Q: The target is a PemK/MazF family toxin from a Weissella type II toxin-antitoxin system: MNSDYVPEKGDIVLVDFSPSRGEEIAKRRPAVVLSTPGYYLTSGLVIVVPITHATNNRLRDTFIPFETDADVDGLINPFQVRSMSVKGRHIAYAGGQVDENTLNQVFQFLDFALDR

The starting binder is a nanobody: QVQLQESGGGLVMTGGSLRLSCAVSGRGFSDYDFAWFRQAPGKEREFVSGMDADEWETYSADSVKDRFTISRDKTKNTVYLQMNSLKPEDTAVYYCAAVLDNPDVPIDDIGEYDYWGQGTQVTVSS

Predicted complex (target, then binder):
């Protein structure tokens, strides 16, 4: 079942963010997929931005609000973009996507950060 | 900076229930991961249950899974541990612990917790 999932742009996924060392318990949180199916099929990796409820982060005014059918709320933190192993981080589809406008806002933030 | 004070420990019969409370004073309650650890006589302190600052998930050691539930009340700045179906092997001093959230740190990494209460004794008699 999980081996059949191919992440697509806009998908909301659950991700084990902490590195595992034996019996340690990783923190598991939602994130938005930015990368294509082809990126995953080639590399086993996915590029994501985390979703957070953090209210005291000094950068929170720059975080991106979103709407989704998934049972997930919060703000997208585009400063924390990451490339992660789908298998190694036990990445699973969370049942919804962000809309195109939200996804475009994340890409615009990254364009700005990379001077593009 | 936070300060933690546990309460609610005591003597309980096998099969009984207790709810531990951890009163949190100081700033930034919502920014902390919280966890309960316990230490039985002659044993190392071990992870019991934890909740990250974003509250996406709760986490429990296998030995207490389905019996113990961690929660928090942001209006009272209090963390709880509901303990059901208690067994004699649950006898221990229970400690509340806190650390500023870092998603890259496992919830059960005892060495990462900066703030600790003084503990509350739970004794489960047969």
């Amino acid at each position: 079942m999980n081996s059949d999932y191919v992440p697509e742009k806009g998908d909301i996924v659950l991700v084990d963010f902490s590195p595992s060392r034996g019996e340690e318990i990783a923190k598991r949180r939602p994130a938005v997929v930015l990368s294509t199916p082809g990126y995953y099929l080639t590399s086993g990796l996915v590029i994501v931005v985390p979703i957070t409820h953090a209210t005291n982060n000094r950068l929170r005014d720059t975080f991106i609000p979103f709407e989704t059918d998934a049972d997930v709320d919060g703000l997208i933190n585009p400063f924390q973009v990451r490339s992660m192993s789908v298998k190694g981080r036990h990445i699973a589809y969370a049942g919804g996507q962000v809309d195109e406008n939200t996804l475009n806002q994340v890409f615009q933030f990254l364009d700005f950060a990379l001077d593009r | 900076q936070v300060q933690l004070q546990e309460s609610g420990g005591g003597l309980v019969m096998t099969g009984g229930s207790l709810r531990l409370s951890c009163a949190v004073s100081g700033r930034g309650f919502s920014d902390y991961d919280f966890a309960w650890f316990r230490q039985a006589p002659g044993k190392e302190r071990e992870f019991v249950s934890g909740m990250d600052a974003d509250e996406w998930e709760t986490y429990s050691a296998d030995s207490v899974k389905d019996r113990f539930t961690i929660s928090r009340d942001k209006t009272k700045n209090t963390v709880y541990l509901q303990m059901n179906s208690l067994k004699p092997e649950d006898t221990a001093v229970y400690y509340c612990a806190a650390v500023l959230d870092n998603p890259d740190v496992p919830i059960d990494d005892i060495g990462e917790y900066d703030y600790w209460g003084q503990g509350t004794q739970v004794t489960v008699s047969s």

Where do they meet?

A: All structures and binding effects here are predictions from computed models, not measurements. Numbering runs sequentially along each chain, without an antibody scheme.

The site centres on the target's Lys27 and Arg29, which form salt bridges with the binder's Asp33, Asp52, Asp54 and Asp101. CDR3 follows the target loop containing Ser18, Glu24 and Ile25, while CDR2 reaches the target's Pro30 and His53. Each variant is compared with its parent, the best design up to that point.

Q: Should D31N+P106L be considered a downgrade from the starting design?

A: Yes, a large predicted downgrade. In the parent, Asp31 of CDR1 hydrogen-bonds to the target's Asn56, and Pro106 of CDR3 rests against its Ser18 and Glu24. The variant cannot be placed reliably on the target, and neither mutation can be singled out.

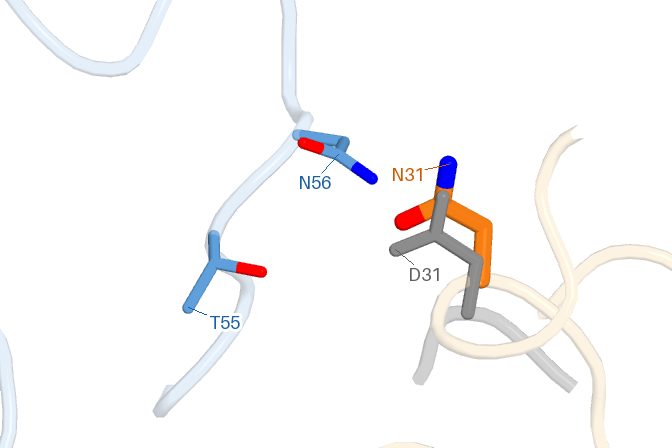
D31N beside target Thr55 and Asn56, with the old side chain gray, the new one orange and target residues blue. These views use one predicted model apiece and draw its polar contacts as dashes; only those that persist from model to model count as bonds in the text.

Q: If I introduce E57W+P103I, does binding go down?

A: No, predicted binding goes up. The binder's Glu57 only grazes target Arg28, whereas Trp57 lies against both Arg28 and Leu14. In CDR3, Ile103 keeps the proline's contact with target Phe17 and adds Arg29 and Pro50, though it gives up some backbone hydrogen bonding to Ser18. Either larger side chain may help by burying more surface. This variant becomes the parent.

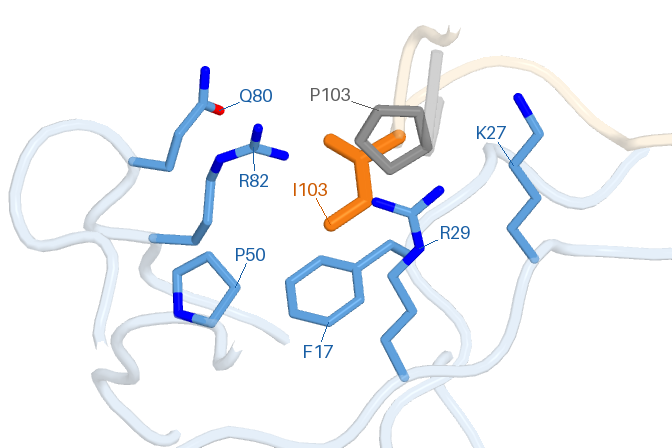
P103I among target Phe17, Arg29 and Pro50.

Q: Is Y59G+V105I likely to harm binding?

A: Yes, it is predicted to be very harmful. The binder's Tyr59 lies across target Ile25 and Lys27 and hydrogen-bonds to the Arg28 backbone, while glycine hardly reaches Ile25. Binder Ile105 also loses the valine's backbone hydrogen bonds to target Ser18 and Lys27. Either loss could matter.

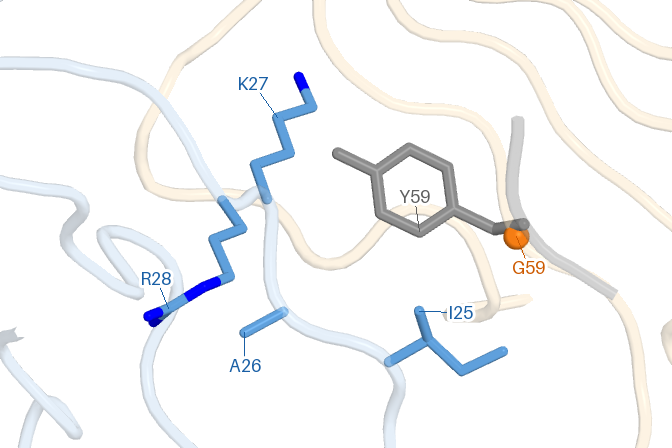
Y59G beside target Ile25, Lys27 and Arg28.

Q: Does D101E+V105L undermine what the parent does well?

A: Yes, modelled binding is weaker. The binder's Asp101 bridges to target Lys27 and Arg29, but Glu101 holds no lasting contact. Leu105 keeps the valine's backbone hydrogen bonds, which suggests that the trouble is glutamate's extra length, despite its matching charge.

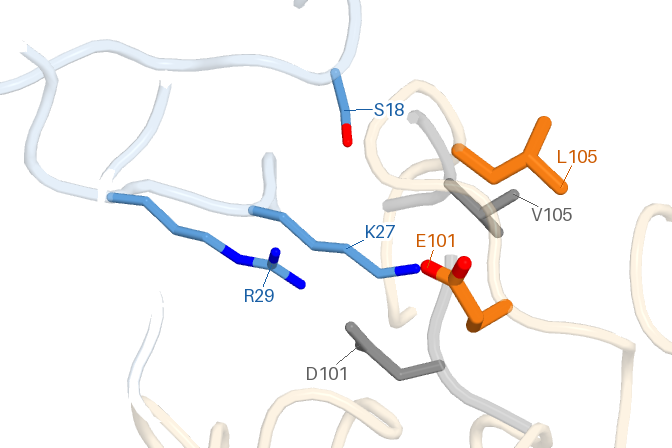
D101E+V105L near target Ser18, Lys27 and Arg29.

Q: Should I prioritize D101V+P106M when choosing binders to make?

A: No, expected binding falls sharply, and no dependable pose emerges. Valine cannot replace binder Asp101's salt bridges, and methionine removes the proline ring that may shape CDR3 against target Ser18 and Glu24.

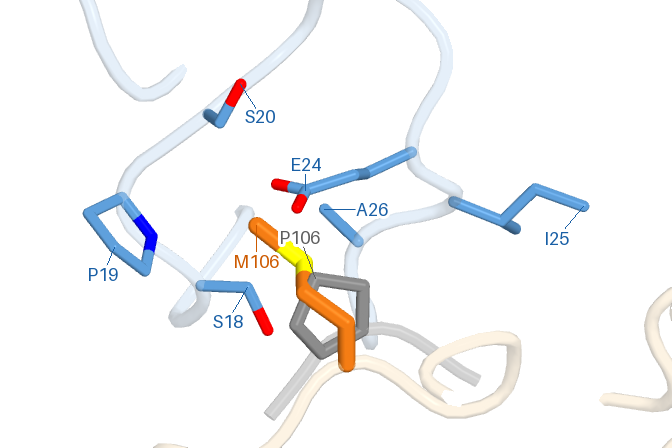
P106M near target Ser18, Glu24 and Ile25.

Q: What is the expected outcome of D52N+D108K relative to the parent?

A: Binding is predicted to be severely impaired. Asparagine removes the charge that binder Asp52 pairs with target Arg29. Lysine puts a long, positive side chain where binder Asp108 hydrogen-bonds to the backbone of target Ile25. The variant's placement is too uncertain to show new contacts.

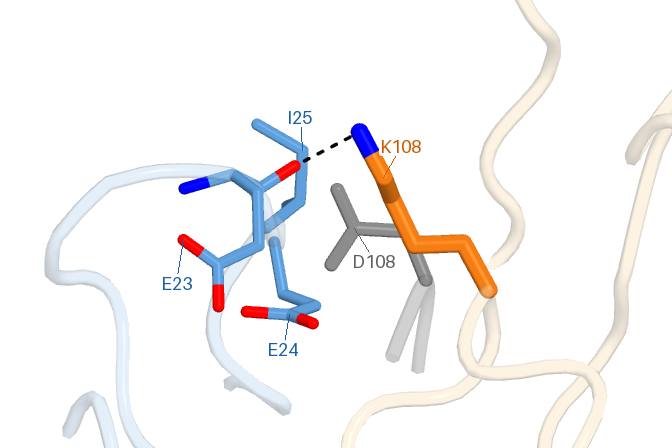
D108K beside target Glu23, Glu24 and Ile25.

Q: Would D104L+P106H count as a downgrade?

A: Yes, a steep one in the predictions, with no clear binding arrangement. Leucine cannot keep binder Asp104's salt bridge to target Arg82, and histidine replaces the compact Pro106 that sits against the target loop.

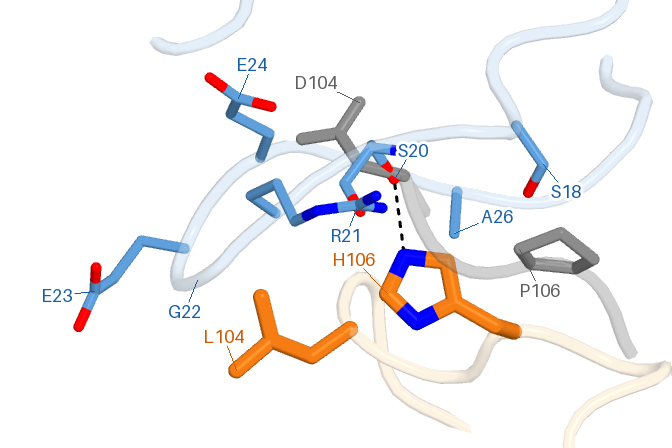
D104L+P106H with target Ser18, Ser20 and Glu24.

Q: If I make W57M+D104Q, does binding drop?

A: Yes, computed binding drops a long way. The binder gives up the broad ring covering target Leu14 and Arg28, along with the charge facing target Arg82. Glutamine can hydrogen-bond, but without a trustworthy pose there is no telling whether it does.

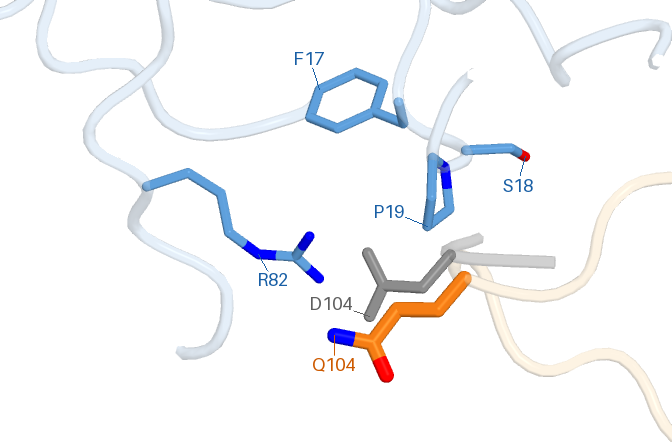
D104Q overlaid on the parent's pose, near target Phe17, Ser18 and Arg82.

Q: Is D33H+W56F likely to be harmful?

A: Yes, the predicted harm is large, and the complex is poorly defined. Binder Asp33 pairs with target Lys27, a role that a mostly neutral histidine would fill poorly. Binder Trp56 spans target Arg29, Pro30, Ile51, His53 and Val72, and a smaller ring would probably cover less of that patch.

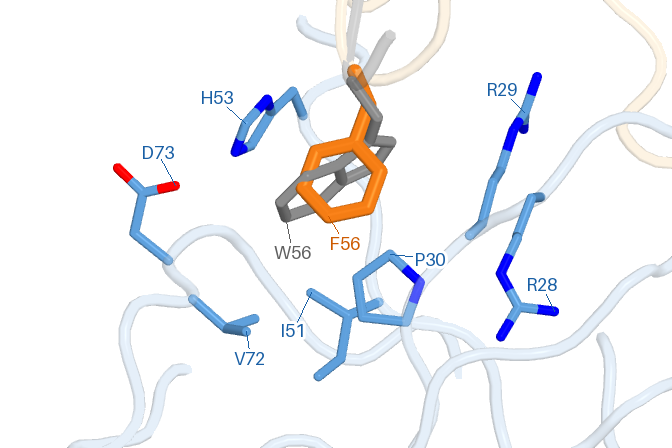
W56F overlaid on the parent's pose, among target Arg29, Pro30, His53 and Val72.

Q: Does I103L+D108M undermine the parent's binding?

A: Yes, badly, according to the prediction, which settles on no firm pose. Leucine branches differently from binder Ile103 and may fit target Phe17, Arg29 and Pro50 less well. Methionine is also a poor substitute for binder Asp108 as a hydrogen-bond partner for the target's Ile25 backbone.

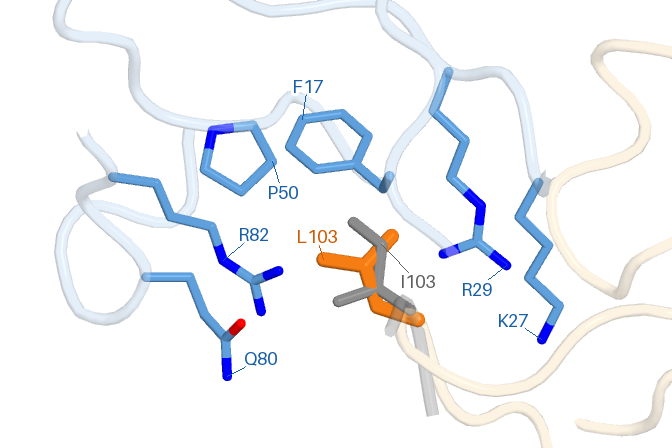
I103L among target Phe17, Arg29 and Pro50.

Q: Does D33Y+W56M deserve priority?

A: No, predicted binding falls heavily, leaving the new contacts unknown. Tyrosine offers no negative charge to target Lys27, and methionine lacks tryptophan's flat face for the patch around target Pro30. These two binder positions again change together, so their effects cannot be separated.

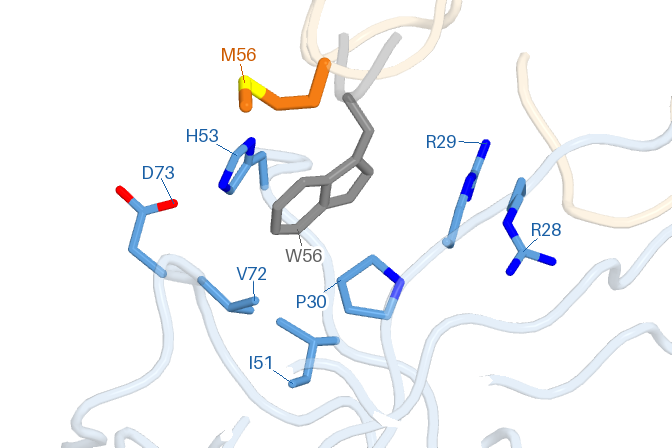
W56M overlaid on the parent's pose, among target Arg29, Pro30, His53 and Val72.

Q: How is S30N+E55D expected to compare with the parent?

A: Predicted binding improves. Binder Asn30 only brushes target Thr55 and Asn56, as the serine does. Binder Asp55 just reaches target His53, where the glutamate has no stable contact. These marginal contacts do not explain the gain. Both mutations carry forward into the new parent.

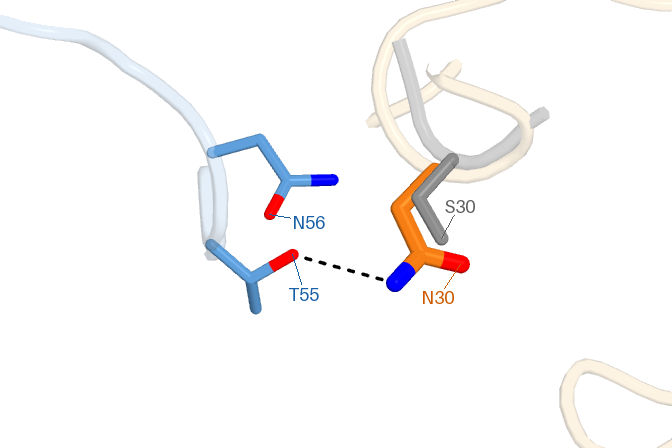
S30N beside target Thr55 and Asn56.

Q: Is D101Q+V105A a downgrade from that parent?

A: Yes, a major predicted downgrade, without a reliable pose. Binder Val105 bonds to target Ser18 and Lys27 through its backbone, which alanine could in principle still do. Neutral Gln101 cannot form salt bridges with target Lys27 and Arg29, making it the likelier, though unproven, cause.

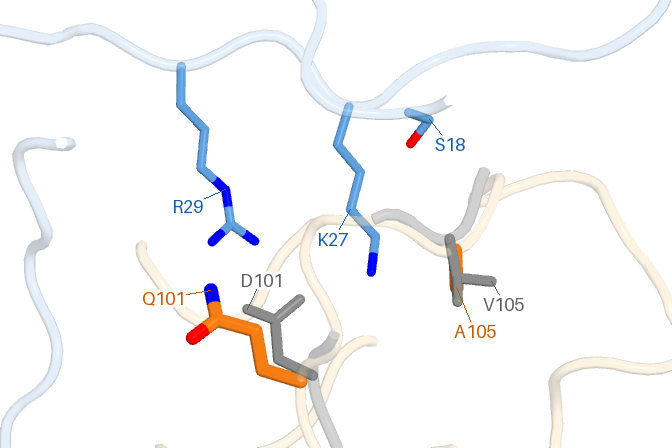
D101Q+V105A overlaid on the parent's pose, near target Ser18, Lys27 and Arg29.

Q: With Y59T+D101I, does binding go down?

A: Yes, modelled binding plunges, and the binder's position becomes uncertain. Threonine is probably too short to reproduce Tyr59's reach across target Ile25, Lys27 and Arg28. Isoleucine puts a nonpolar group where binder Asp101 meets positive charges.

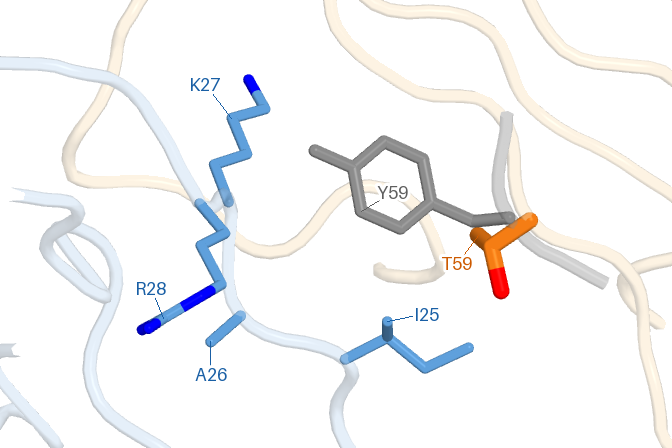
Y59T beside target Ile25, Lys27 and Arg28.

Q: Is D54P+W57Q likely to hurt?

A: Yes, it is predicted to weaken binding. Binder Asp54 forms a salt bridge with target Arg29 and hydrogen-bonds to Thr52 and His53. Proline, lacking both charge and a backbone NH, merely rests against His53. Binder Gln57 scarcely meets target Arg28, losing the tryptophan's packing and hydrogen bond. Both changes plausibly loosen CDR2.

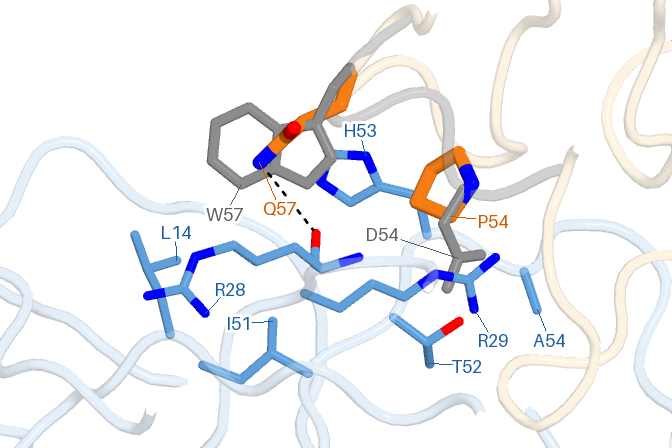
D54P+W57Q near target Leu14, Arg28, Arg29, Thr52 and His53.

Q: Does G28N+I103L undermine the parent's interface?

A: Yes, predicted binding is far weaker, with no convincing pose. Binder Gly28 only skims target Asn56, though glycine may allow a backbone shape that CDR1 needs. Binder Ile103 sits against target Phe17 and Arg29. A second setback with leucine there suggests that shape matters, but neither variant isolates it.

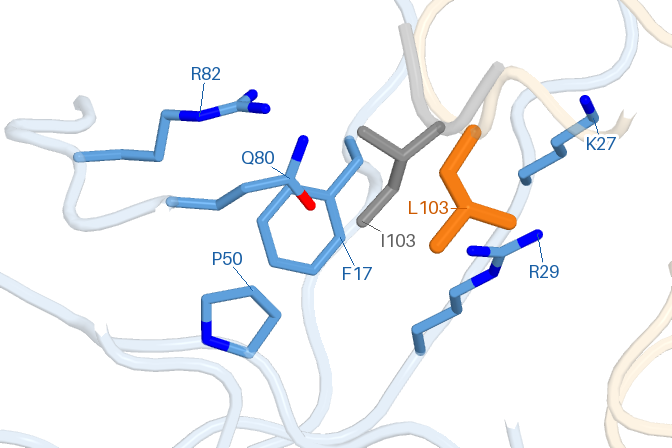
I103L overlaid on the parent's pose, among target Phe17, Arg29 and Pro50.

Q: Should I prioritize A53G+D108S?

A: Yes, expected binding rises. Binder position 53 makes no steady contact either way. Binder Ser108 keeps the aspartate's packing and hydrogen bond with target Ile25 but no longer presses on Glu24. Removing a negative charge beside that glutamate may ease repulsion, although the glycine could also contribute. Elsewhere, binder Trp56 gains contact with target Thr52, while binder Asp52 and Val105 lose contacts with target Lys27. This becomes the parent.

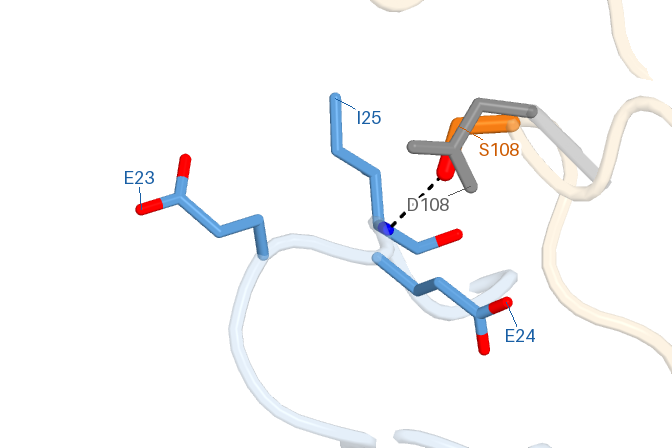
D108S beside target Glu23, Glu24 and Ile25.

Q: What outcome is expected for I107T+S108F?

A: Binding is predicted to be greatly impaired, and no pose is well supported. Binder Ile107 lies against target Ile25 and Lys27, and threonine offers less nonpolar surface for that. Phenylalanine adds bulk and removes the Ser108 hydroxyl that bonds to the target backbone.

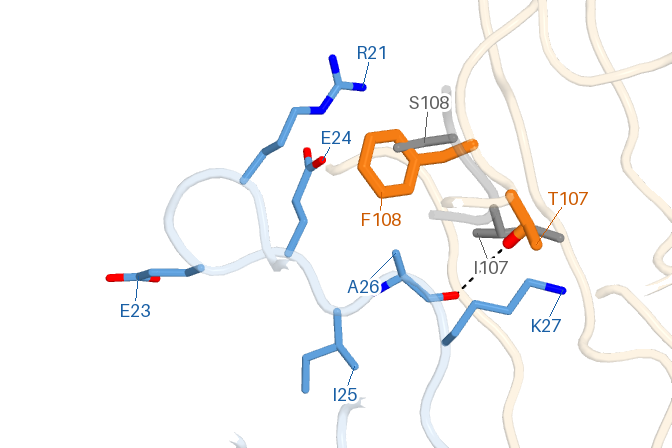
I107T+S108F near target Glu24, Ile25 and Lys27.

Q: Which design comes out best overall?

A: The one carrying S30N+A53G+E55D+E57W+P103I+D108S, which has a confidently modelled interface and is predicted to bind far better than the start: QVQLQESGGGLVMTGGSLRLSCAVSGRGFNDYDFAWFRQAPGKEREFVSGMDGDDWWTYSADSVKDRFTISRDKTKNTVYLQMNSLKPEDTAVYYCAAVLDNIDVPISDIGEYDYWGQGTQVTVSS

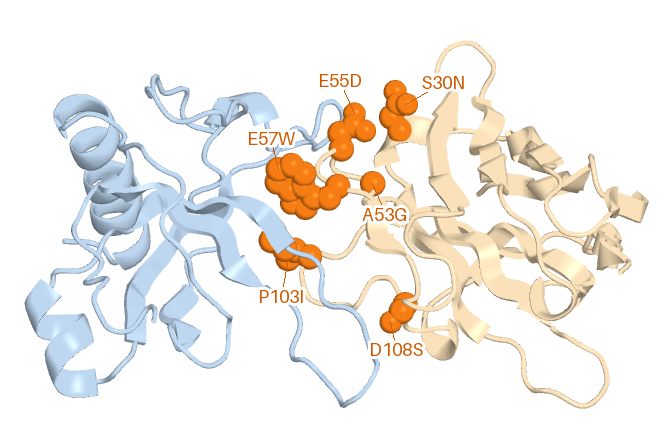
The final complex, with the target pale blue, the binder pale orange and side chains that differ from the start as orange spheres.

Q: So what does this target want from a binder?

A: Every variant changes two positions, so lessons about single residues are inferences. The predictions favor aspartates at binder positions 33, 52, 54 and 101, around target Lys27 and Arg29, and another at 104 facing target Arg82.

For packing, they favor binder Trp56 over the target's Pro30 patch, Trp57 on target Arg28, Ile103 against target Phe17, and Tyr59 and Ile107 on target Ile25 and Lys27. Beside target Glu24, they favor binder Pro106 and a small, neutral hydrogen-bonding residue such as serine at 108.

They argue against neutralizing those aspartates, shrinking the aromatic residues, replacing Pro106 or putting a large side chain at 108. Even conservative swaps such as D101E and I103L appear only in variants with weaker predicted binding, so length and shape seem to matter alongside charge.